Ranking antibody variants against a pentapeptide repeat protein

A leucine on a loop of this pentapeptide repeat protein marks the site, where both chains of an antibody Fv close around it. Nearby lie an asparagine, a tryptophan and several charged side chains.

Target: MQVQIDSQTFDRTLPSTTGWEENSFWYCTFTGLNEEGGSIDSAFLSCKFAHCEWYWGLFNMAVFVGVKFTDCTFRGTSFAGCKFVECEFVRCHFTTDNLGGSCSFNDTRWYSCSQSGTRGIEHVFKDAF

Starting Fv: VH: QVQLVQSGAEVKKPGASVKVSCKGSGYTFEDFPIHWVRQAPGQRLEWIGEIVPVIDKPYYNQKFKGRVTLTVDISASTAYMELSSLRSEDTAVYYCARYAYDSVKNEFSSVWGQGTLVTVSS VL: DVVMTQSPLSLPVTPGEPASISCRSSQSVLNKFGKTHLNWYLQKPGQSPQLLIYGVSNRASGVPDRFSGSGSGTDFTLKISRVEAEDVGVYYCMQMMPETLTFGQGTKVEIK

Folding the sequences together gives this model.
Amino acid sequence: MQVQIDSQTFDRTLPSTTGWEENSFWYCTFTGLNEEGGSIDSAFLSCKFAHCEWYWGLFNMAVFVGVKFTDCTFRGTSFAGCKFVECEFVRCHFTTDNLGGSCSFNDTRWYSCSQSGTRGIEHVFKDAF
Amino acid sequence: QVQLVQSGAEVKKPGASVKVSCKGSGYTFEDFPIHWVRQAPGQRLEWIGEIVPVIDKPYYNQKFKGRVTLTVDISASTAYMELSSLRSEDTAVYYCARYAYDSVKNEFSSVWGQGTLVTVSS
Amino acid sequence: DVVMTQSPLSLPVTPGEPASISCRSSQSVLNKFGKTHLNWYLQKPGQSPQLLIYGVSNRASGVPDRFSGSGSGTDFTLKISRVEAEDVGVYYCMQMMPETLTFGQGTKVEIK
């Protein structure tokens, strides 16, 4: 069930009435989330994520438009069929889980994204055009 | 060759602190977590925590939270475990370990340090 | 917490005979990706643990094919088809779920 959630701020948790599935978030701010697992297939438009951590997350067909990620960490997290459009990544880390297993990206598209101080998605920003 | 080399044995009195080092070589140190595990005499192996060097962020077993501090020095390719307020039951061999999992090949590897005996006696 | 329980805790064996070690978890250790990171280690006297089996049934590099692992859900088994003198030591199962690693109590294998 799709719900449009507008101009909300979520600190450390989502409310029990809000989920990651088939929703759209517009102009929302997510701060200090510490997520273990979970499937995320929502759309995020003009949102901000700050100091969030995802462990073994499953971003499945999720869409991010004009989203800024600041100081976020993704450990062993899978991105399948996702789209990142005009997103900015500042001091983010895409790194290993406790097994030393890396993040994965399958059929994930990146359009006009930027980064500074970010590690683990270097292939997105290679110079060859 | 991936290798982890630990600091030497320590003898401490109750209430003191100990800091064990673990130097990694043969791999990109910053990319892989370092795990710490201990084994008291006659007891099972017990996980203490891990630290992810590139983000310099420790993750602790709750049993040890508040008494253990995990740190790294990336330039020295060395991880440290400090345990404070020592008690006699902290007498154990302390190991560091590095794991690596290649999900494409479905291959897992495990490299352990040689162990550091910490003895806490009055 | 996930508790790992091994049986037996002591296993005297005759060289050339098979050996079997059981490991049970207090809850499923199947992760959300459909994988079970259940490992077996051998700790020989005076040594650090060495990896034998990972992911339930995969032999680590250099491990003889007399070692095999099996199981699913909460019940796992390590088998040694023909025990040799060099196989003595303490065998541990270990599980690796998010932010938790737990070991079994160990099974001491001795030549009888």

All structures and shifts in binding described here are computed, and none has been checked by experiment. Binder residues carry VH or VL, all others belong to the target, and numbering runs sequentially along each chain. Each step is compared with the baseline, the best design so far.

If the VL T100→V variant were built, would it beat the starting design? Prediction: probably not; they would be about even. The threonine only grazes target N98, and valine makes no lasting contact, so little is at stake. VH Y101 picks up target G101, but the baseline stays.

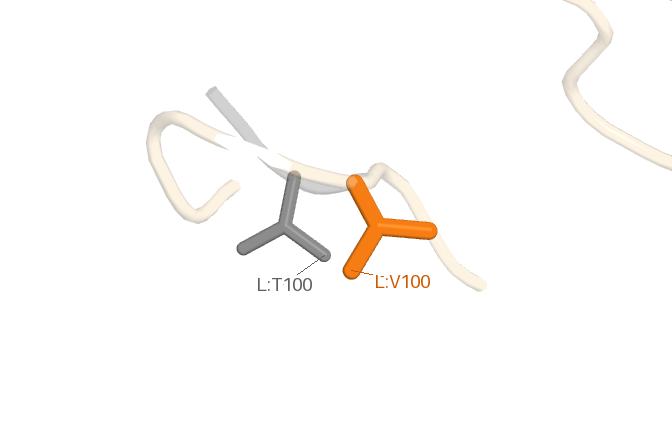
VL T100→V, with the old side chain gray, the new one orange, and no target residue (blue in other close-ups) near enough to draw. Throughout, dashed lines are the polar contacts of just the one model drawn; the text counts only contacts that most of the models share.

Is VH V54→M a neutral swap for binding? Prediction: no, it is beneficial. Valine in CDR-H2 scarcely reaches target H93, T95 and R119, whereas methionine rests against them, probably because its longer, flexible side chain spans the gap. VH I55 also gains target T73, while VH Y59 leaves target R75. This becomes the baseline.

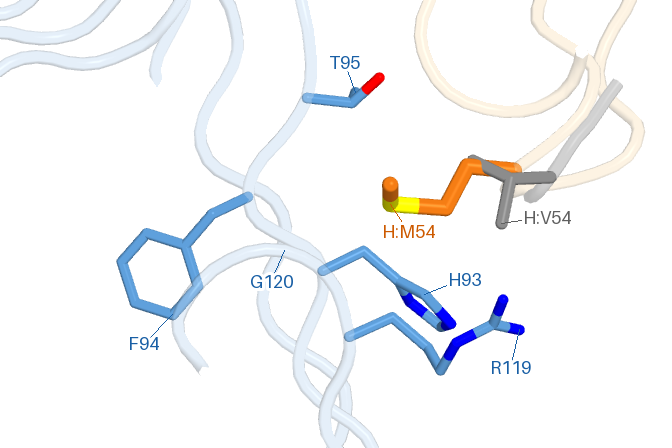
VH V54→M beside target H93, T95 and R119.

Does VL F33→N make this a better binder? Prediction: yes, it does. Both residues lie against target W56 from CDR-L1, and neighboring VL K32 now meets target E36. A smaller, polar side chain may let the loop settle more comfortably while keeping the tryptophan contact. The swap is carried forward.

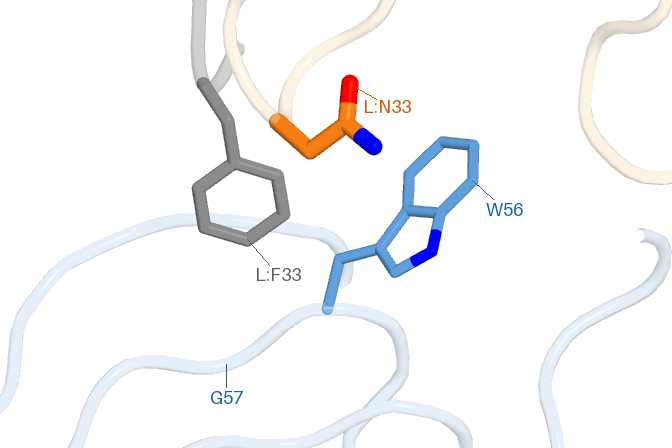
VL F33→N with target W56 and G57.

Would VL P98→W help or hurt the interaction? Prediction: it would hurt. This CDR-L3 position touches target E36, Y55 and W56 either way, and VL K32 adds target G37, so the contacts do not explain the loss. Proline restricts the backbone and may hold a loop shape that tryptophan cannot. The proline stays.

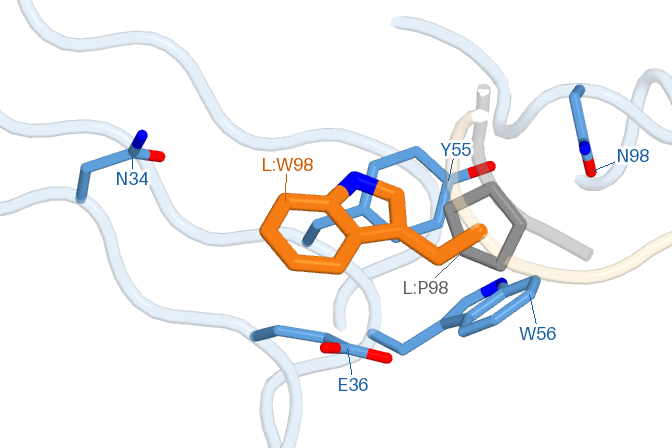
VL P98→W among target E36, Y55 and W56.

Which label fits VL P98→V: beneficial, detrimental or neutral? Prediction: detrimental. Valine keeps target E36, Y55 and W56 as partners, and VL M96 gains target N98. Since a small hydrophobic residue also falls short, losing proline's constraint seems a likelier cause than bulk alone. The swap is dropped.

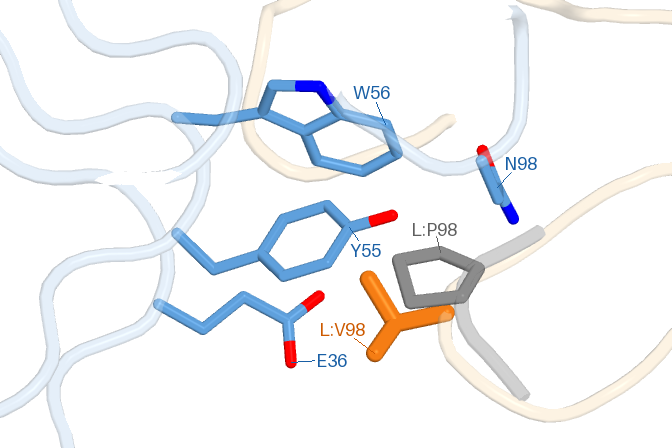
VL P98→V facing target E36, Y55 and W56.

With VL P98→K, is binding tightened or loosened? Prediction: seemingly neither. Lysine lies against the same target residues as proline. Its positive charge near target E36 may offset the cost of losing the ring, although no salt bridge appears. The baseline is unchanged.

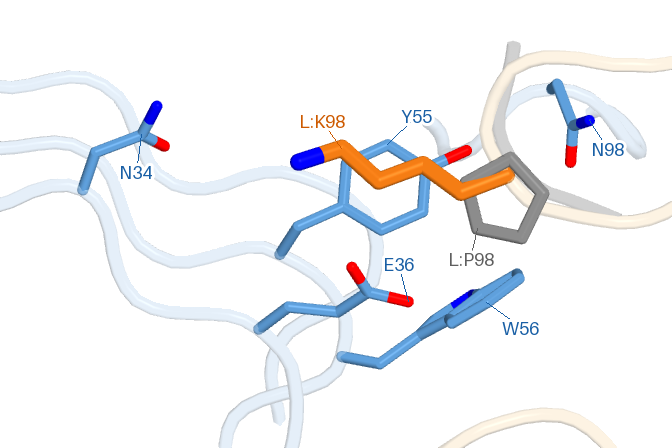
VL P98→K near target E36, Y55 and W56.

Assuming VH P33→K were built, would it outdo the baseline? Prediction: probably not; it would fall far short. This CDR-H1 proline lightly touches target R75, T96, D97, N98 and G100. The lysine variant cannot be placed reliably on the target, so its contacts are unknown. A long, positive side chain plausibly has no room between that loop and the like-charged arginine. Proline is retained.

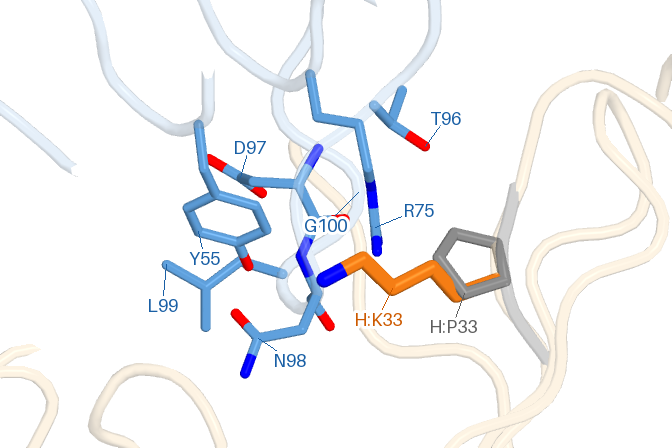
VH P33→K laid onto the baseline's pose, with target Y55, R75 and T96 through G100.

Is VL K32→R/L101→I neutral as far as binding goes? Prediction: yes, about neutral. Arginine keeps lysine's contact with target E36 and adds a hydrogen bond to its backbone, while isoleucine, like leucine, just brushes target N98. VL M96 also meets N98. Both swaps preserve side-chain character, which may be why the pair changes little. Neither is kept.

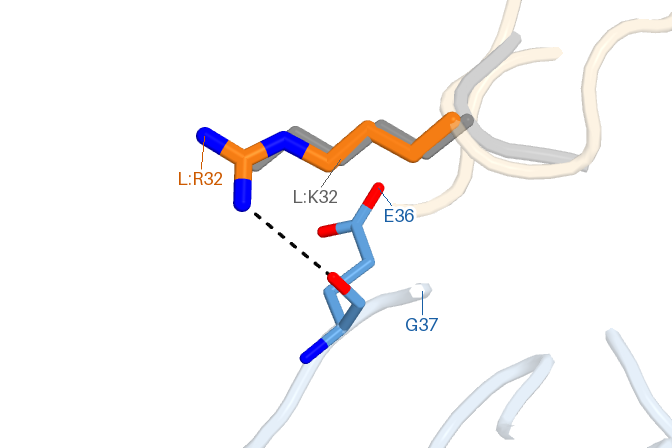
VL K32→R next to target E36 and G37.

Does VL N33→Y improve the binder? Prediction: no, it makes a worse one. Tyrosine still leans on target W56 and even adds hydrogen bonds to the backbone of W56 and G57. However, VL K32 moves from target E36 to G37. Phenylalanine and tyrosine both trail asparagine, suggesting that a ring here keeps the neighboring lysine from its acidic partner. Asparagine stays.

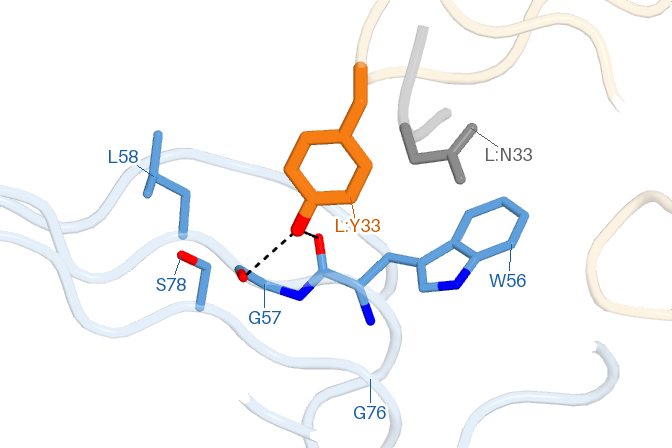
VL N33→Y alongside target W56, G57 and L58.

Would VH S103→D help or hurt? Prediction: neither, really. This CDR-H3 serine has no stable partner on the target, and aspartate only skims target S102. The new charge probably remains in solvent at the rim of the site. The baseline stands.

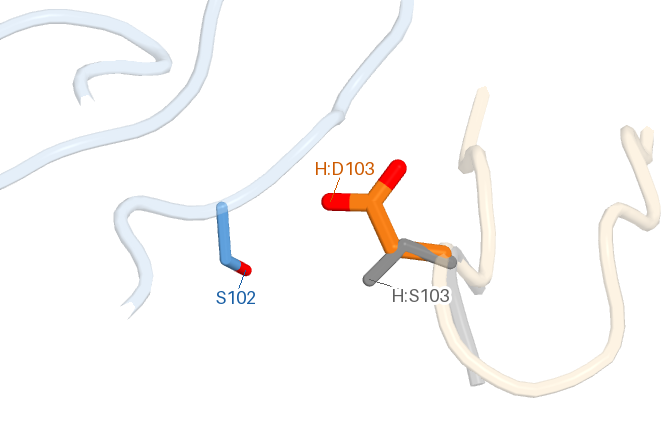
VH S103→D with target S102.

Is VL P98→R best called beneficial, detrimental or neutral? Prediction: neutral. Arginine retains the packing with target E36, Y55 and W56, adds a hydrogen bond to target N34, and forms salt bridges with target E36 and E53. As with lysine, favorable charge may merely repay the loss of proline. The swap is not adopted.

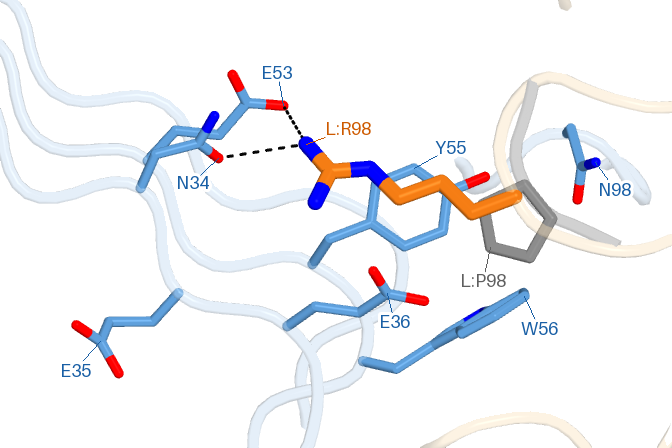
VL P98→R amid target N34, E36, E53, Y55 and W56.

Does VL M97→G tighten or loosen binding? Prediction: it loosens it, by the look of it. The hydrogen bond from this CDR-L3 backbone to target N98 survives, so the contacts offer no explanation. Glycine may make the loop more flexible or remove support within the antibody. Methionine remains.

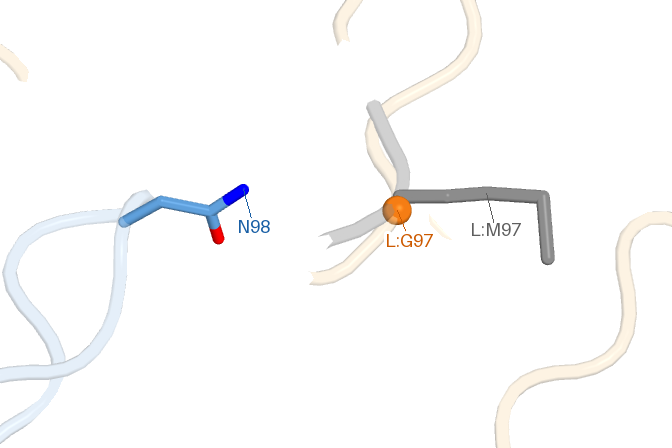
VL M97→G beside target N98.

If VH A100→D/F108→V were built, would it beat the baseline? Prediction: probably not; it would fall short. In CDR-H3, aspartate loses alanine's backbone hydrogen bond with target L99, and valine gives up phenylalanine's packing on that leucine. VH Y101 also loses its backbone bond to target G100. A charge beside a hydrophobic residue and reduced cover over it could each be costly, but this step cannot separate them. Both swaps are discarded.

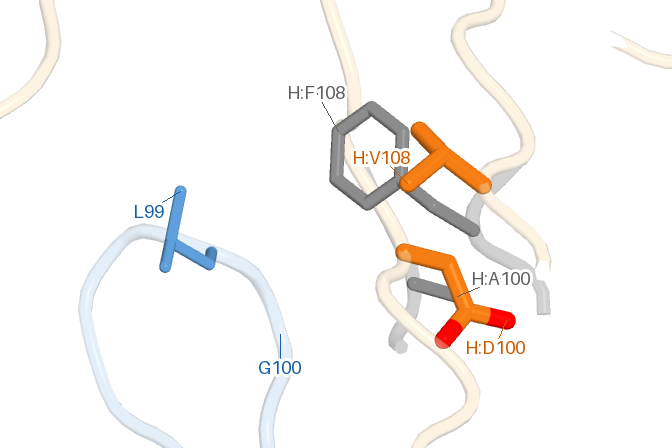
VH A100→D/F108→V with target L99 and G100.

Is VH A100→L/Y101→T a neutral change? Prediction: no, it is beneficial. The new leucine also loses alanine's backbone bond and only grazes target L99 and G100. Threonine gives up tyrosine's packing on L99 but keeps the backbone pairing with L99 and G100, adding a hydrogen bond to the L99 backbone. Its short, hydroxyl-bearing side chain may suit this exposed main chain, though neither swap can be credited alone. The pair joins the baseline.

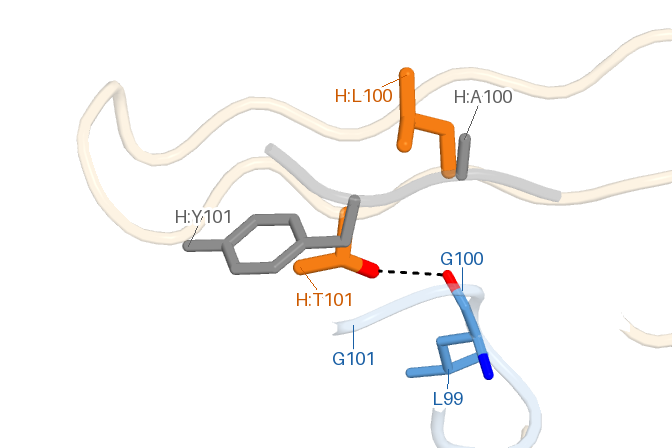
VH A100→L/Y101→T along target L99, G100 and G101.

Does VL N31→G make a better binder? Prediction: no, it is about the same. Glycine gives up most of asparagine's contact with target W56. Meanwhile VL H37 reaches that tryptophan and the VL M96 backbone hydrogen-bonds to target N98, which may compensate. The baseline keeps asparagine.

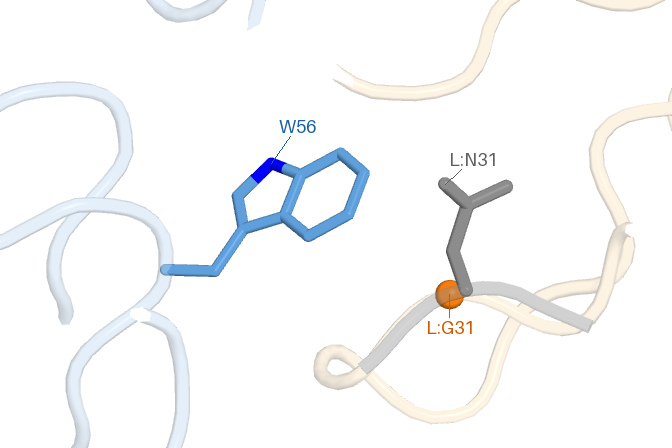
VL N31→G near target W56.

The best design overall carries VH V54→M/A100→L/Y101→T and VL F33→N. It is predicted to bind far better than the start, with a confidently modelled interface.

Final Fv: VH: QVQLVQSGAEVKKPGASVKVSCKGSGYTFEDFPIHWVRQAPGQRLEWIGEIVPMIDKPYYNQKFKGRVTLTVDISASTAYMELSSLRSEDTAVYYCARYLTDSVKNEFSSVWGQGTLVTVSS VL: DVVMTQSPLSLPVTPGEPASISCRSSQSVLNKNGKTHLNWYLQKPGQSPQLLIYGVSNRASGVPDRFSGSGSGTDFTLKISRVEAEDVGVYYCMQMMPETLTFGQGTKVEIK

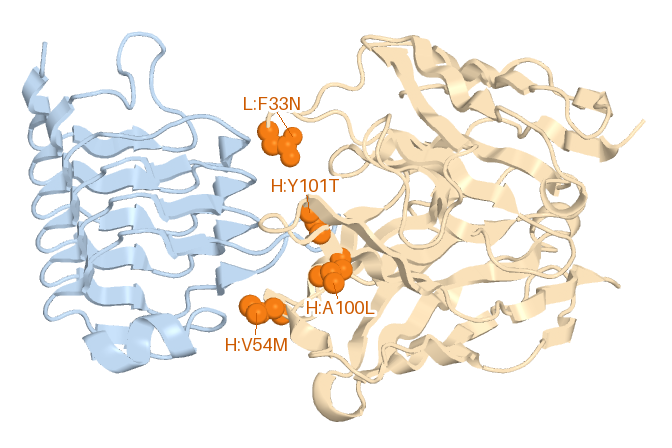
The whole final complex, with the target pale blue, the binder pale orange and side chains that differ from the start as orange spheres.

What does this target want from a binder? The predictions favor surrounding target L99 with aromatic and hydrophobic side chains, here VH Y99, VH F108, VL H37 and VL M96. The same target loop takes hydrogen bonds from VH T101, VH H35 and the backbones of VH D31 and VL M97. Around it, opposite charges pair up: VH E30 with target R119, VH E50 with target R75, and VH K57 with target E53.

They also favor a long hydrophobic side chain at VH 54, a small polar one at VL 33, and leucine together with threonine at VH 100 and 101. Proline suits VL 98, where lysine and arginine only match it. They disfavor aromatic rings at VL 33, tryptophan or valine at VL 98, glycine at VL 97, aspartate at VH 100 combined with valine at VH 108, and above all lysine in place of VH P33.